# Side-chain changes in a minibinder modelled on a Rhizobium thioesterase

The surface covered by the binder consists of an extended loop near the target's N-terminus, rich in leucine and proline, and the face of a neighboring helix. It is largely nonpolar, with acidic side chains and exposed backbone groups along the loop. The target is a PaaI family thioesterase from Rhizobium sp. TH135, possibly a single domain of it.

Target sequence: MADLLPFELQPPILGQITLTASPTDDFHNLVGTVHGGWIMTMLDTAMALAAQTTLAAGEACMSHETSAKFVKPVRSNAGPVTITGRVISRGRSLITLDGQVQDQNGKLLAHGTSTCVVMAV

Starting binder sequence: SSPSENLRLFAQLLRDVVEAQAKGPEAIRELRRRVDEAKESAGPDEKPVYANVQRMLDRLLNQ

This is the structural model for those sequences.
Amino acid sequence: MADLLPFELQPPILGQITLTASPTDDFHNLVGTVHGGWIMTMLDTAMALAAQTTLAAGEACMSHETSAKFVKPVRSNAGPVTITGRVISRGRSLITLDGQVQDQNGKLLAHGTSTCVVMAV
Amino acid sequence: SSPSENLRLFAQLLRDVVEAQAKGPEAIRELRRRVDEAKESAGPDEKPVYANVQRMLDRLLNQ
Repeated sequence: MADLLPFELQPPILGQITLTASPTDDFHNLVGTVHGGWIMTMLDTAMALAAQTTLAAGEACMSHETSAKFVKPVRSNAGPVTITGRVISRGRSLITLDGQVQDQNGKLLAHGTSTCVVMAV
Repeated sequence: SSPSENLRLFAQLLRDVVEAQAKGPEAIRELRRRVDEAKESAGPDEKPVYANVQRMLDRLLNQ
């Protein structure tokens, strides 16, 4: 019980993270759709992890901007969704990312973008 | 530990998984053993991270 996170990671490739998660009743509004905050959290997590897989020793990144667009409602009882985050480009000091949320049939439910600034630590 | 520390732990383990995948199944088994040992001594905030990676490695070894 205490060993569970709200998502499962798939085996990664460099710069690309895929996770699956099931929305719960605790995150739905009065009409039975999942709050945007949960979706934003899942997208941000996937994109942040993807960026982190590209960092060298002694580097860190700080999220600068994260945004999302909701394409279809996500129902609290719909079963697992797939969240993918990927690095679009990595410059010297800036990483740009996108992410998407898909249902079990691959249909797009939401997508987002993020940037982070690379720093020495 | 803080959420940013767990994110960095996840990222380091994920980089290790990418490297092990390139080397083949024996490297994946060795990483699995190292993750088991690390989880044993990990605190309660880190154990879920290691558990998630254990399941990922098991899926890789079963494909």

The binder had 63 residues and met the target with its first and third helices. Each candidate was made by swapping residues in the current lead, initially the starting design, and was compared with that lead. All structures and outcomes here were predicted by computer, and none was measured in a laboratory.

## 1. Candidate P3F + Q12P

Neither Pro3 nor Gln12, both in the binder's first helix, had a steady hold on the target. The pair of swaps was strongly favored by the calculation and gave the new lead. Phe3 lay against target Pro6, Phe7, Thr41 and Met42, whereas binder Pro12 made no lasting contact. An aromatic ring covering this mostly nonpolar patch was a plausible source of the gain, although the swaps came together.

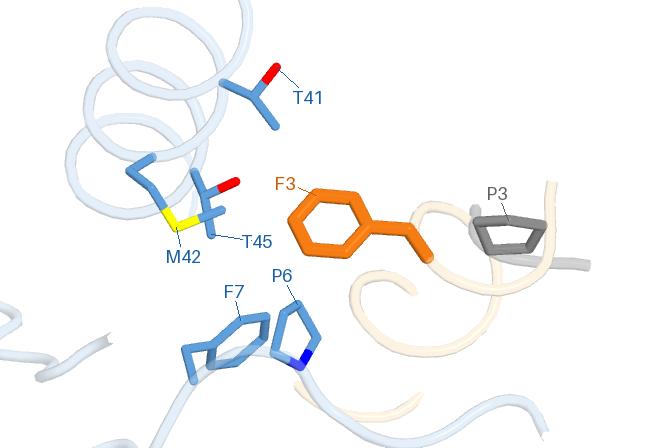
P3F beside target Pro6, Phe7, Thr41, Met42 and Thr45, with the old side chain in gray, the new in orange and the target in blue. Dashes in these pictures mark polar contacts in a single prediction; a bond that most other predictions lack is treated as absent in the text.

## 2. Candidate F3N + R55T

Binder Phe3 covered the patch around target Phe7, and Arg55, in the third helix, formed a salt bridge with target Glu8. The calculation strongly disfavored their replacement. Asn3 hydrogen-bonded to target Thr45, but the ring's packing was gone, and Thr55 hardly reached Glu8. Either loss could have been responsible.

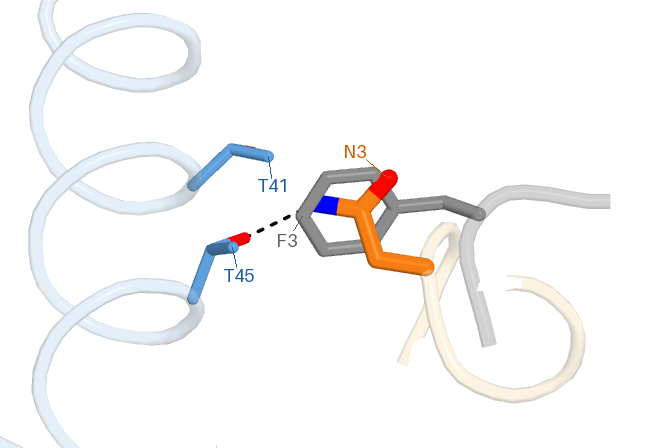
F3N with target Thr41 and Thr45.

## 3. Candidate L14V

Binder Leu14, in the first helix, rested on target Leu9, Pro12 and Leu49. Valine was clearly favored and was carried forward. It touched target Ile17, Leu49 and Thr53, while binder Leu7 and Phe10 regained contact with Leu49. The shorter side chain may have let the helix settle more comfortably.

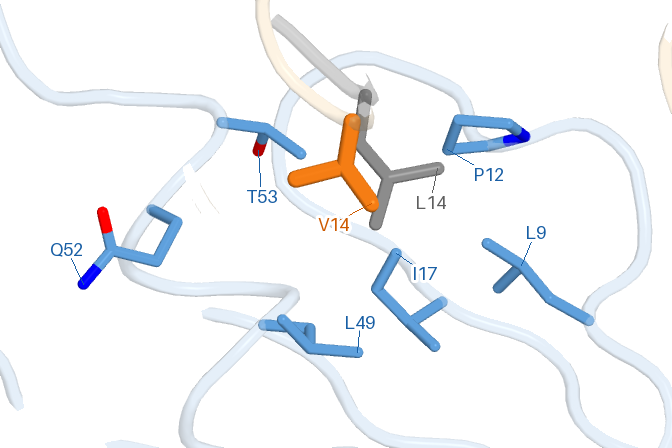
L14V among target Leu9, Pro12, Ile17, Leu49 and Thr53.

## 4. Candidate A11S

Ala11, in the binder's first helix, sat against target Gln52. The calculation was indifferent to serine, and the lead was unchanged. Ser11 kept the same contact, its hydroxyl apparently adding little.

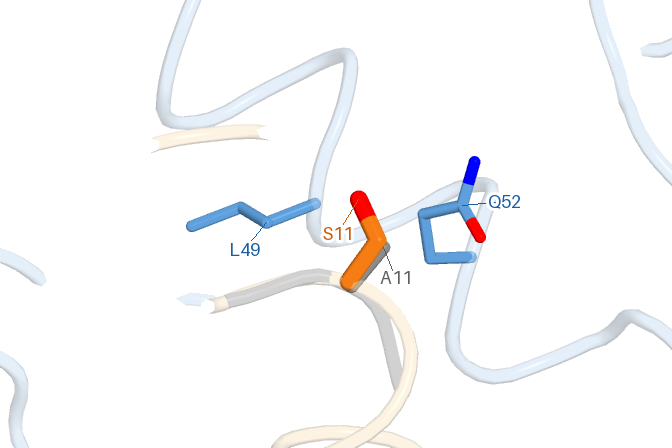
A11S near target Leu49 and Gln52.

## 5. Candidate N6K + F10M + A11G

In the first helix, Asn6 grazed target Leu5, Phe10 lay on target Leu5, Phe7, Leu9 and Leu49, and Ala11 touched target Gln52. This combination was clearly favored and became the current lead. Lys6 now rested on Leu5, Met10 kept the ring's other three partners, and Gly11 only brushed the target helix. Flexible methionine may have fitted the hydrophobic cluster more easily, but no swap could be credited individually.

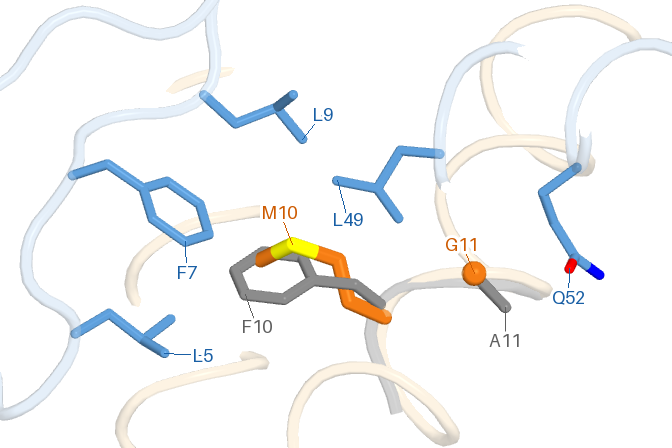
F10M + A11G with target Leu5, Phe7, Leu9, Leu49 and Gln52.

## 6. Candidate N52M

Asn52, in the binder's third helix, touched target Leu5 and hydrogen-bonded to the backbone of target Phe7 and Leu9. Methionine was clearly disfavored and was not kept. It lay along target Leu5, Phe7, Glu8 and Leu9 without those bonds. Nonpolar contact was probably a poor substitute for an amide that could both donate to and accept from the loop's backbone.

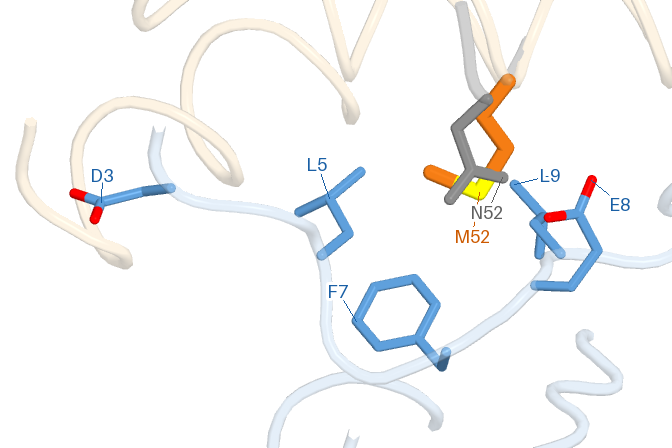
N52M against target Leu5, Phe7, Glu8 and Leu9.

## 7. Candidate R15Q + V17M + R59T

In the first helix, Arg15 skimmed target Gln52, Thr53, Leu55 and Ala56, and Val17 touched target Pro12. Arg59, in the third, formed a salt bridge with target Glu8 and hydrogen bonds to target Gln10 and the Leu9 backbone. The calculation clearly disfavored the candidate. Gln15 bonded to target Gln52 and the Leu55 backbone, and Met17 stayed on Pro12, but Thr59 merely touched target Pro11. Losing the arginine's polar network was the likeliest cost.

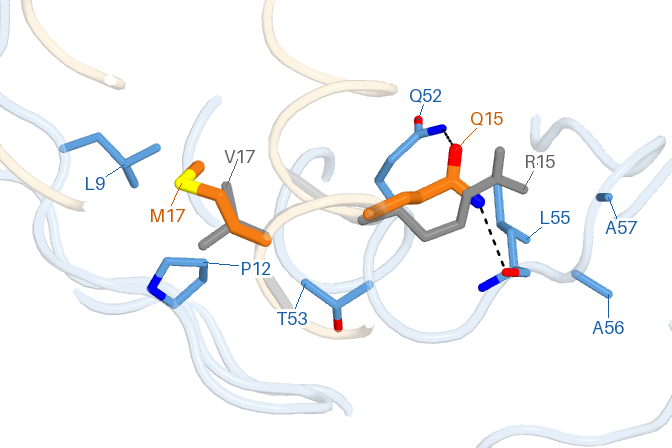
R15Q + V17M with target Pro12, Gln52, Thr53 and Leu55.

## 8. Candidate K6R + R15L + Q21Y

Along the first helix, Lys6 rested on target Leu5, Arg15 made only glancing contacts, and Gln21 hydrogen-bonded to the backbone of target Pro12. These swaps were strongly disfavored. Arg6 still met Leu5 and Leu15 touched target Thr53, while Tyr21 found no steady partner. The lost hydrogen bond may have contributed, but the contacts did not account for so large a decline.

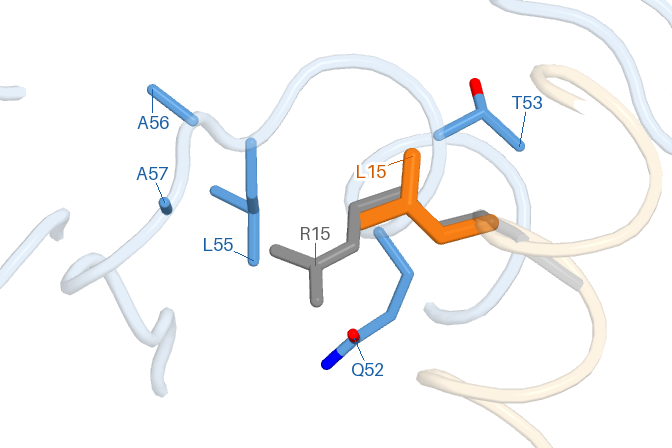
R15L near target Gln52, Thr53, Leu55 and Ala56.

## 9. Candidate N52W

Binder Asn52, with its two bonds to the target loop's backbone, was replaced by tryptophan. The calculation disfavored this strongly. Trp52 touched target Leu5, Phe7 and Leu9 but made neither bond, and binder Phe3, Leu7 and Met10 each lost a contact. The ring's bulk probably compounded the loss of polar pairing seen with methionine.

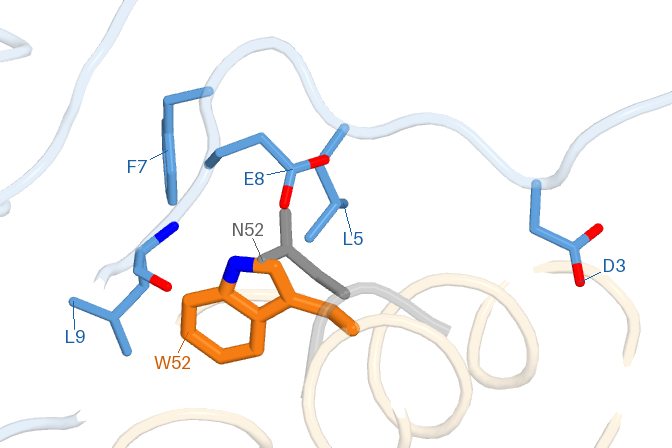
N52W against target Leu5, Phe7, Glu8 and Leu9.

## 10. Candidate G11S

Binder Gly11 lay just within reach of target Leu49 and Gln52. Serine was neither favored nor disfavored, so glycine stayed. Ser11 touched Gln52, again suggesting room for a small side chain but little reward for it.

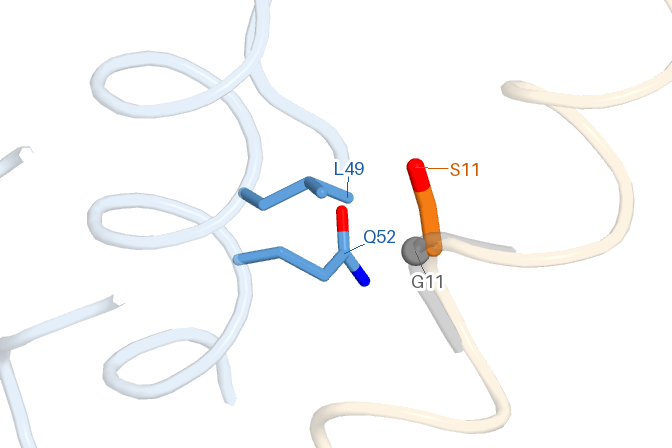
G11S near target Leu49 and Gln52.

## 11. Candidate P12Q

Binder Pro12, which only brushed target Gln52, was returned to glutamine. The calculation registered no real difference, and the lead stood. Gln12 had no steady contact. Since proline was dispensable in this background, Phe3 became the more likely source of the first candidate's gain.

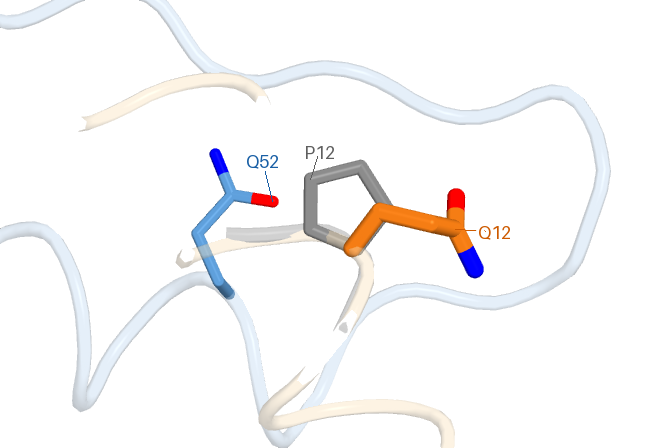
P12Q near target Gln52.

## 12. Candidate F3H + K6V

Binder Phe3 by now covered target Leu5, Pro6, Phe7 and Thr41, and Lys6 shared Leu5. The outcome was neutral, and neither swap was adopted. His3 lay against target Thr41, Asp44 and Thr45, hydrogen-bonding to the last two, while Val6 touched target Leu5 and Phe7. Polar bonds from histidine and packing from valine may together have made up for the phenyl ring.

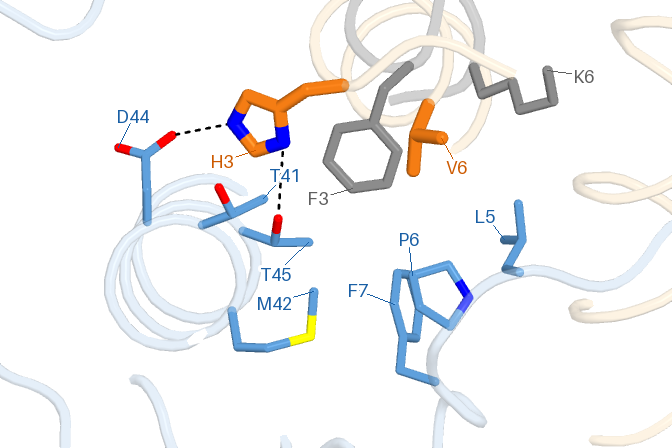
F3H + K6V with target Leu5, Phe7, Thr41, Asp44 and Thr45.

## 13. Candidate F3H + G11H + R55F

Binder Phe3 occupied its nonpolar patch, Gly11 lay near target Gln52, and Arg55 paired with both Asp3 and Glu8 of the target. The candidate was strongly disfavored by the calculation. His3 bonded to target Thr45 and His11 to Gln52, but Phe55 scarcely met Glu8. Because His3 had been tolerated alongside Val6, suspicion fell mainly on the lost salt bridges, though crowding at binder position 11 remained possible.

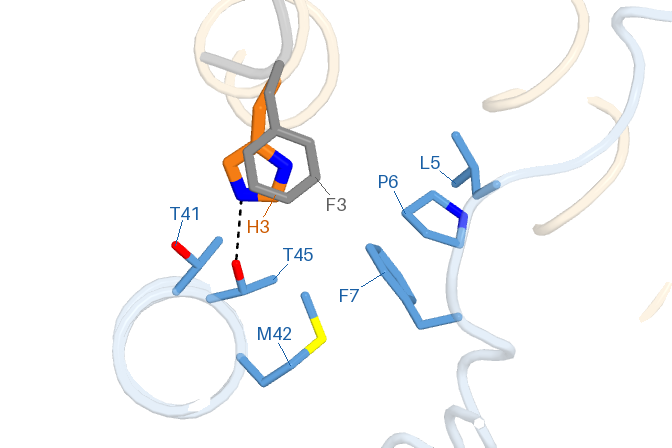
F3H with target Leu5, Pro6, Phe7, Thr41 and Thr45.

## 14. Candidate K6N + G11A + N52Q

Binder Lys6, on target Leu5, and Gly11, near target Gln52, reverted to their starting identities, while the backbone-bonded Asn52 grew by one methylene. The calculation clearly disfavored the set. Asn6 touched Leu5, Ala11 touched target Gln52, and binder Gln52 kept both backbone bonds, yet binder Met10 lost target Leu49. The longer amide may have altered the spacing between the chains, or the reversions may have undone an earlier gain.

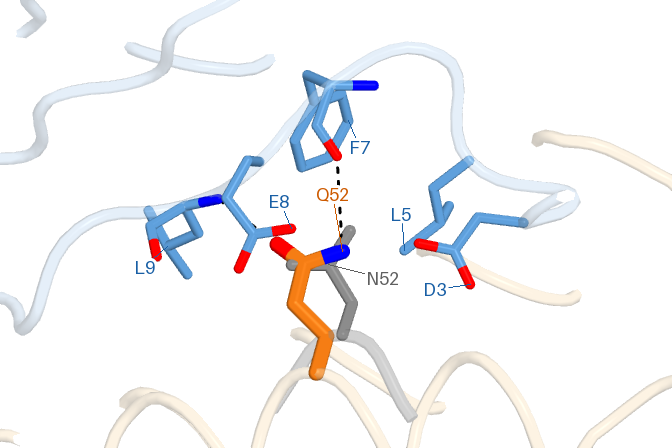
N52Q beside target Leu5, Phe7, Glu8 and Leu9.

## 15. Candidate P12A

Binder Pro12, at the margin of target Gln52, was changed to alanine. No preference emerged, and proline remained. Like glutamine, Ala12 made no lasting contact, consistent with a position outside the interface proper.

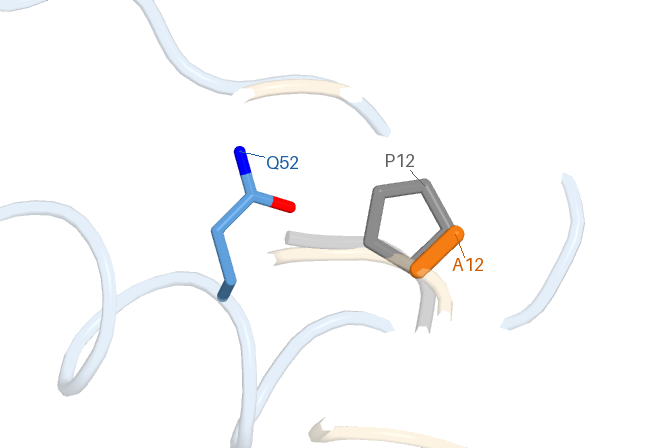
P12A near target Gln52.

## 16. Candidate R15Q + Q21I

Binder Arg15 loosely met the end of the target helix, and Gln21 bonded to the backbone of target Pro12. The candidate came out level with the lead and was set aside. Gln15 hydrogen-bonded to target Gln52 and Leu55, while Ile21 only grazed Pro12. Either the bond from Gln21 mattered little or the new bonds offset its loss.

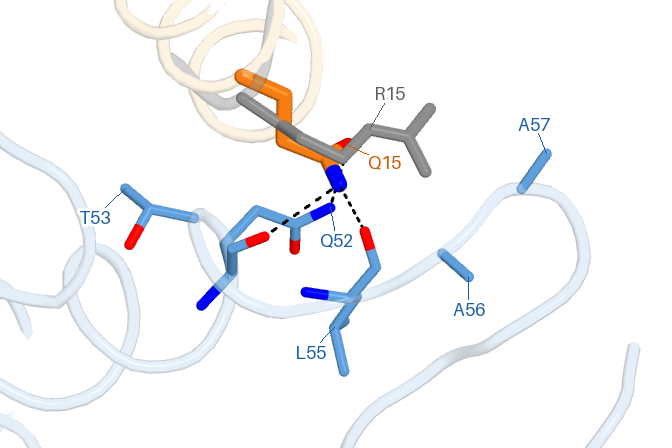
R15Q with target Gln52, Thr53, Leu55 and Ala56.

## 17. Candidate R15Q

Here the lightly engaged binder Arg15 was swapped alone. The calculation was indifferent, leaving the lead in place. Gln15 made the same bonds to target Gln52 and Leu55, perhaps too exposed to water to bring much benefit. This suggested that Gln21 was dispensable, and that the decline in candidate 7 came from R59T or V17M.

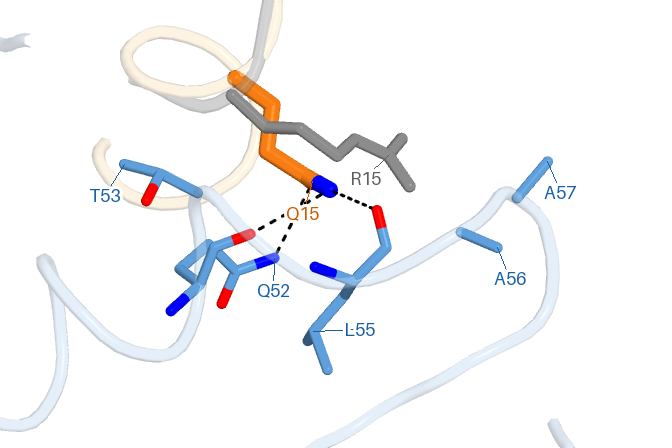
R15Q as a single swap, with target Gln52, Thr53, Leu55 and Ala56.

## 18. Candidate P12E + M56L + L60V

Binder Pro12 brushed target Gln52, while in the third helix Met56 spanned target Leu9 through Pro12 and Leu60 rested on target Pro11. The swaps were neutral overall and were not retained. Glu12 found no steady partner, and Leu56 and Val60 preserved their predecessors' contacts, suggesting that other aliphatic groups could serve there. Binder Phe3 lost its three loop contacts without an evident penalty.

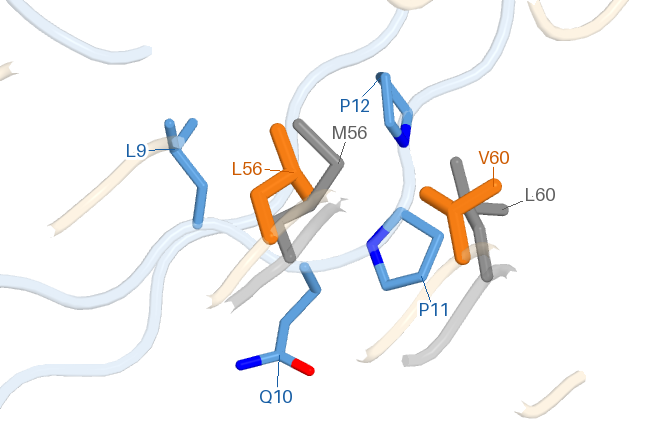
M56L + L60V along target Leu9, Gln10, Pro11 and Pro12.

## The resulting design and what the target asks of a binder

The best design was candidate 5, carrying P3F + N6K + F10M + A11G + Q12P + L14V. It was strongly favored over the starting design, and its interface was predicted with confidence.

Final binder sequence: SSFSEKLRLMGPLVRDVVEAQAKGPEAIRELRRRVDEAKESAGPDEKPVYANVQRMLDRLLNQ

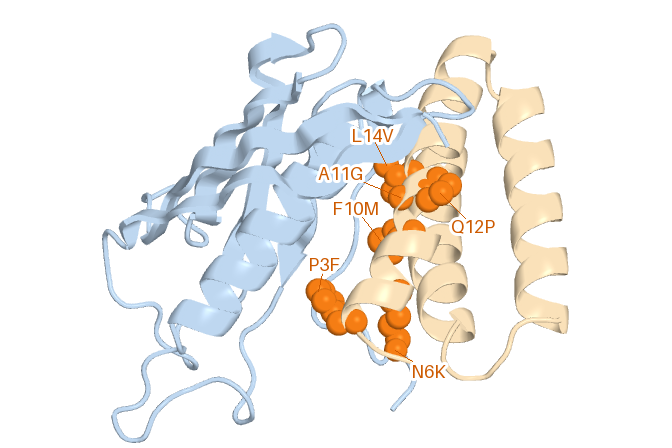
The final complex, with the target in pale blue, the binder in pale orange and side chains that differ from the start as orange spheres.

The predictions favored a largely nonpolar first helix on the binder's contact face. This meant a ring at position 3 near target Thr41 (phenylalanine, or histidine when paired with Val6), Leu7 and Met10 around target Phe7, and valine rather than leucine at 14. Binder Val17 and Val18 completed the cover of target Pro12. Small residues suited binder position 11, position 12 was permissive, and extra hydrogen bonds from 15 brought no gain.

In the third helix, the predictions favored Asn52 paired with the backbone of target Phe7 and Leu9, with aliphatic side chains at 56 and 60 over the loop's prolines. They also supported keeping Arg55 and Arg59 beside target Glu8, although neither was changed alone. The changes to avoid, by these calculations, were large nonpolar groups at binder position 52 and, less certainly, loss of positive charge facing the acidic loop.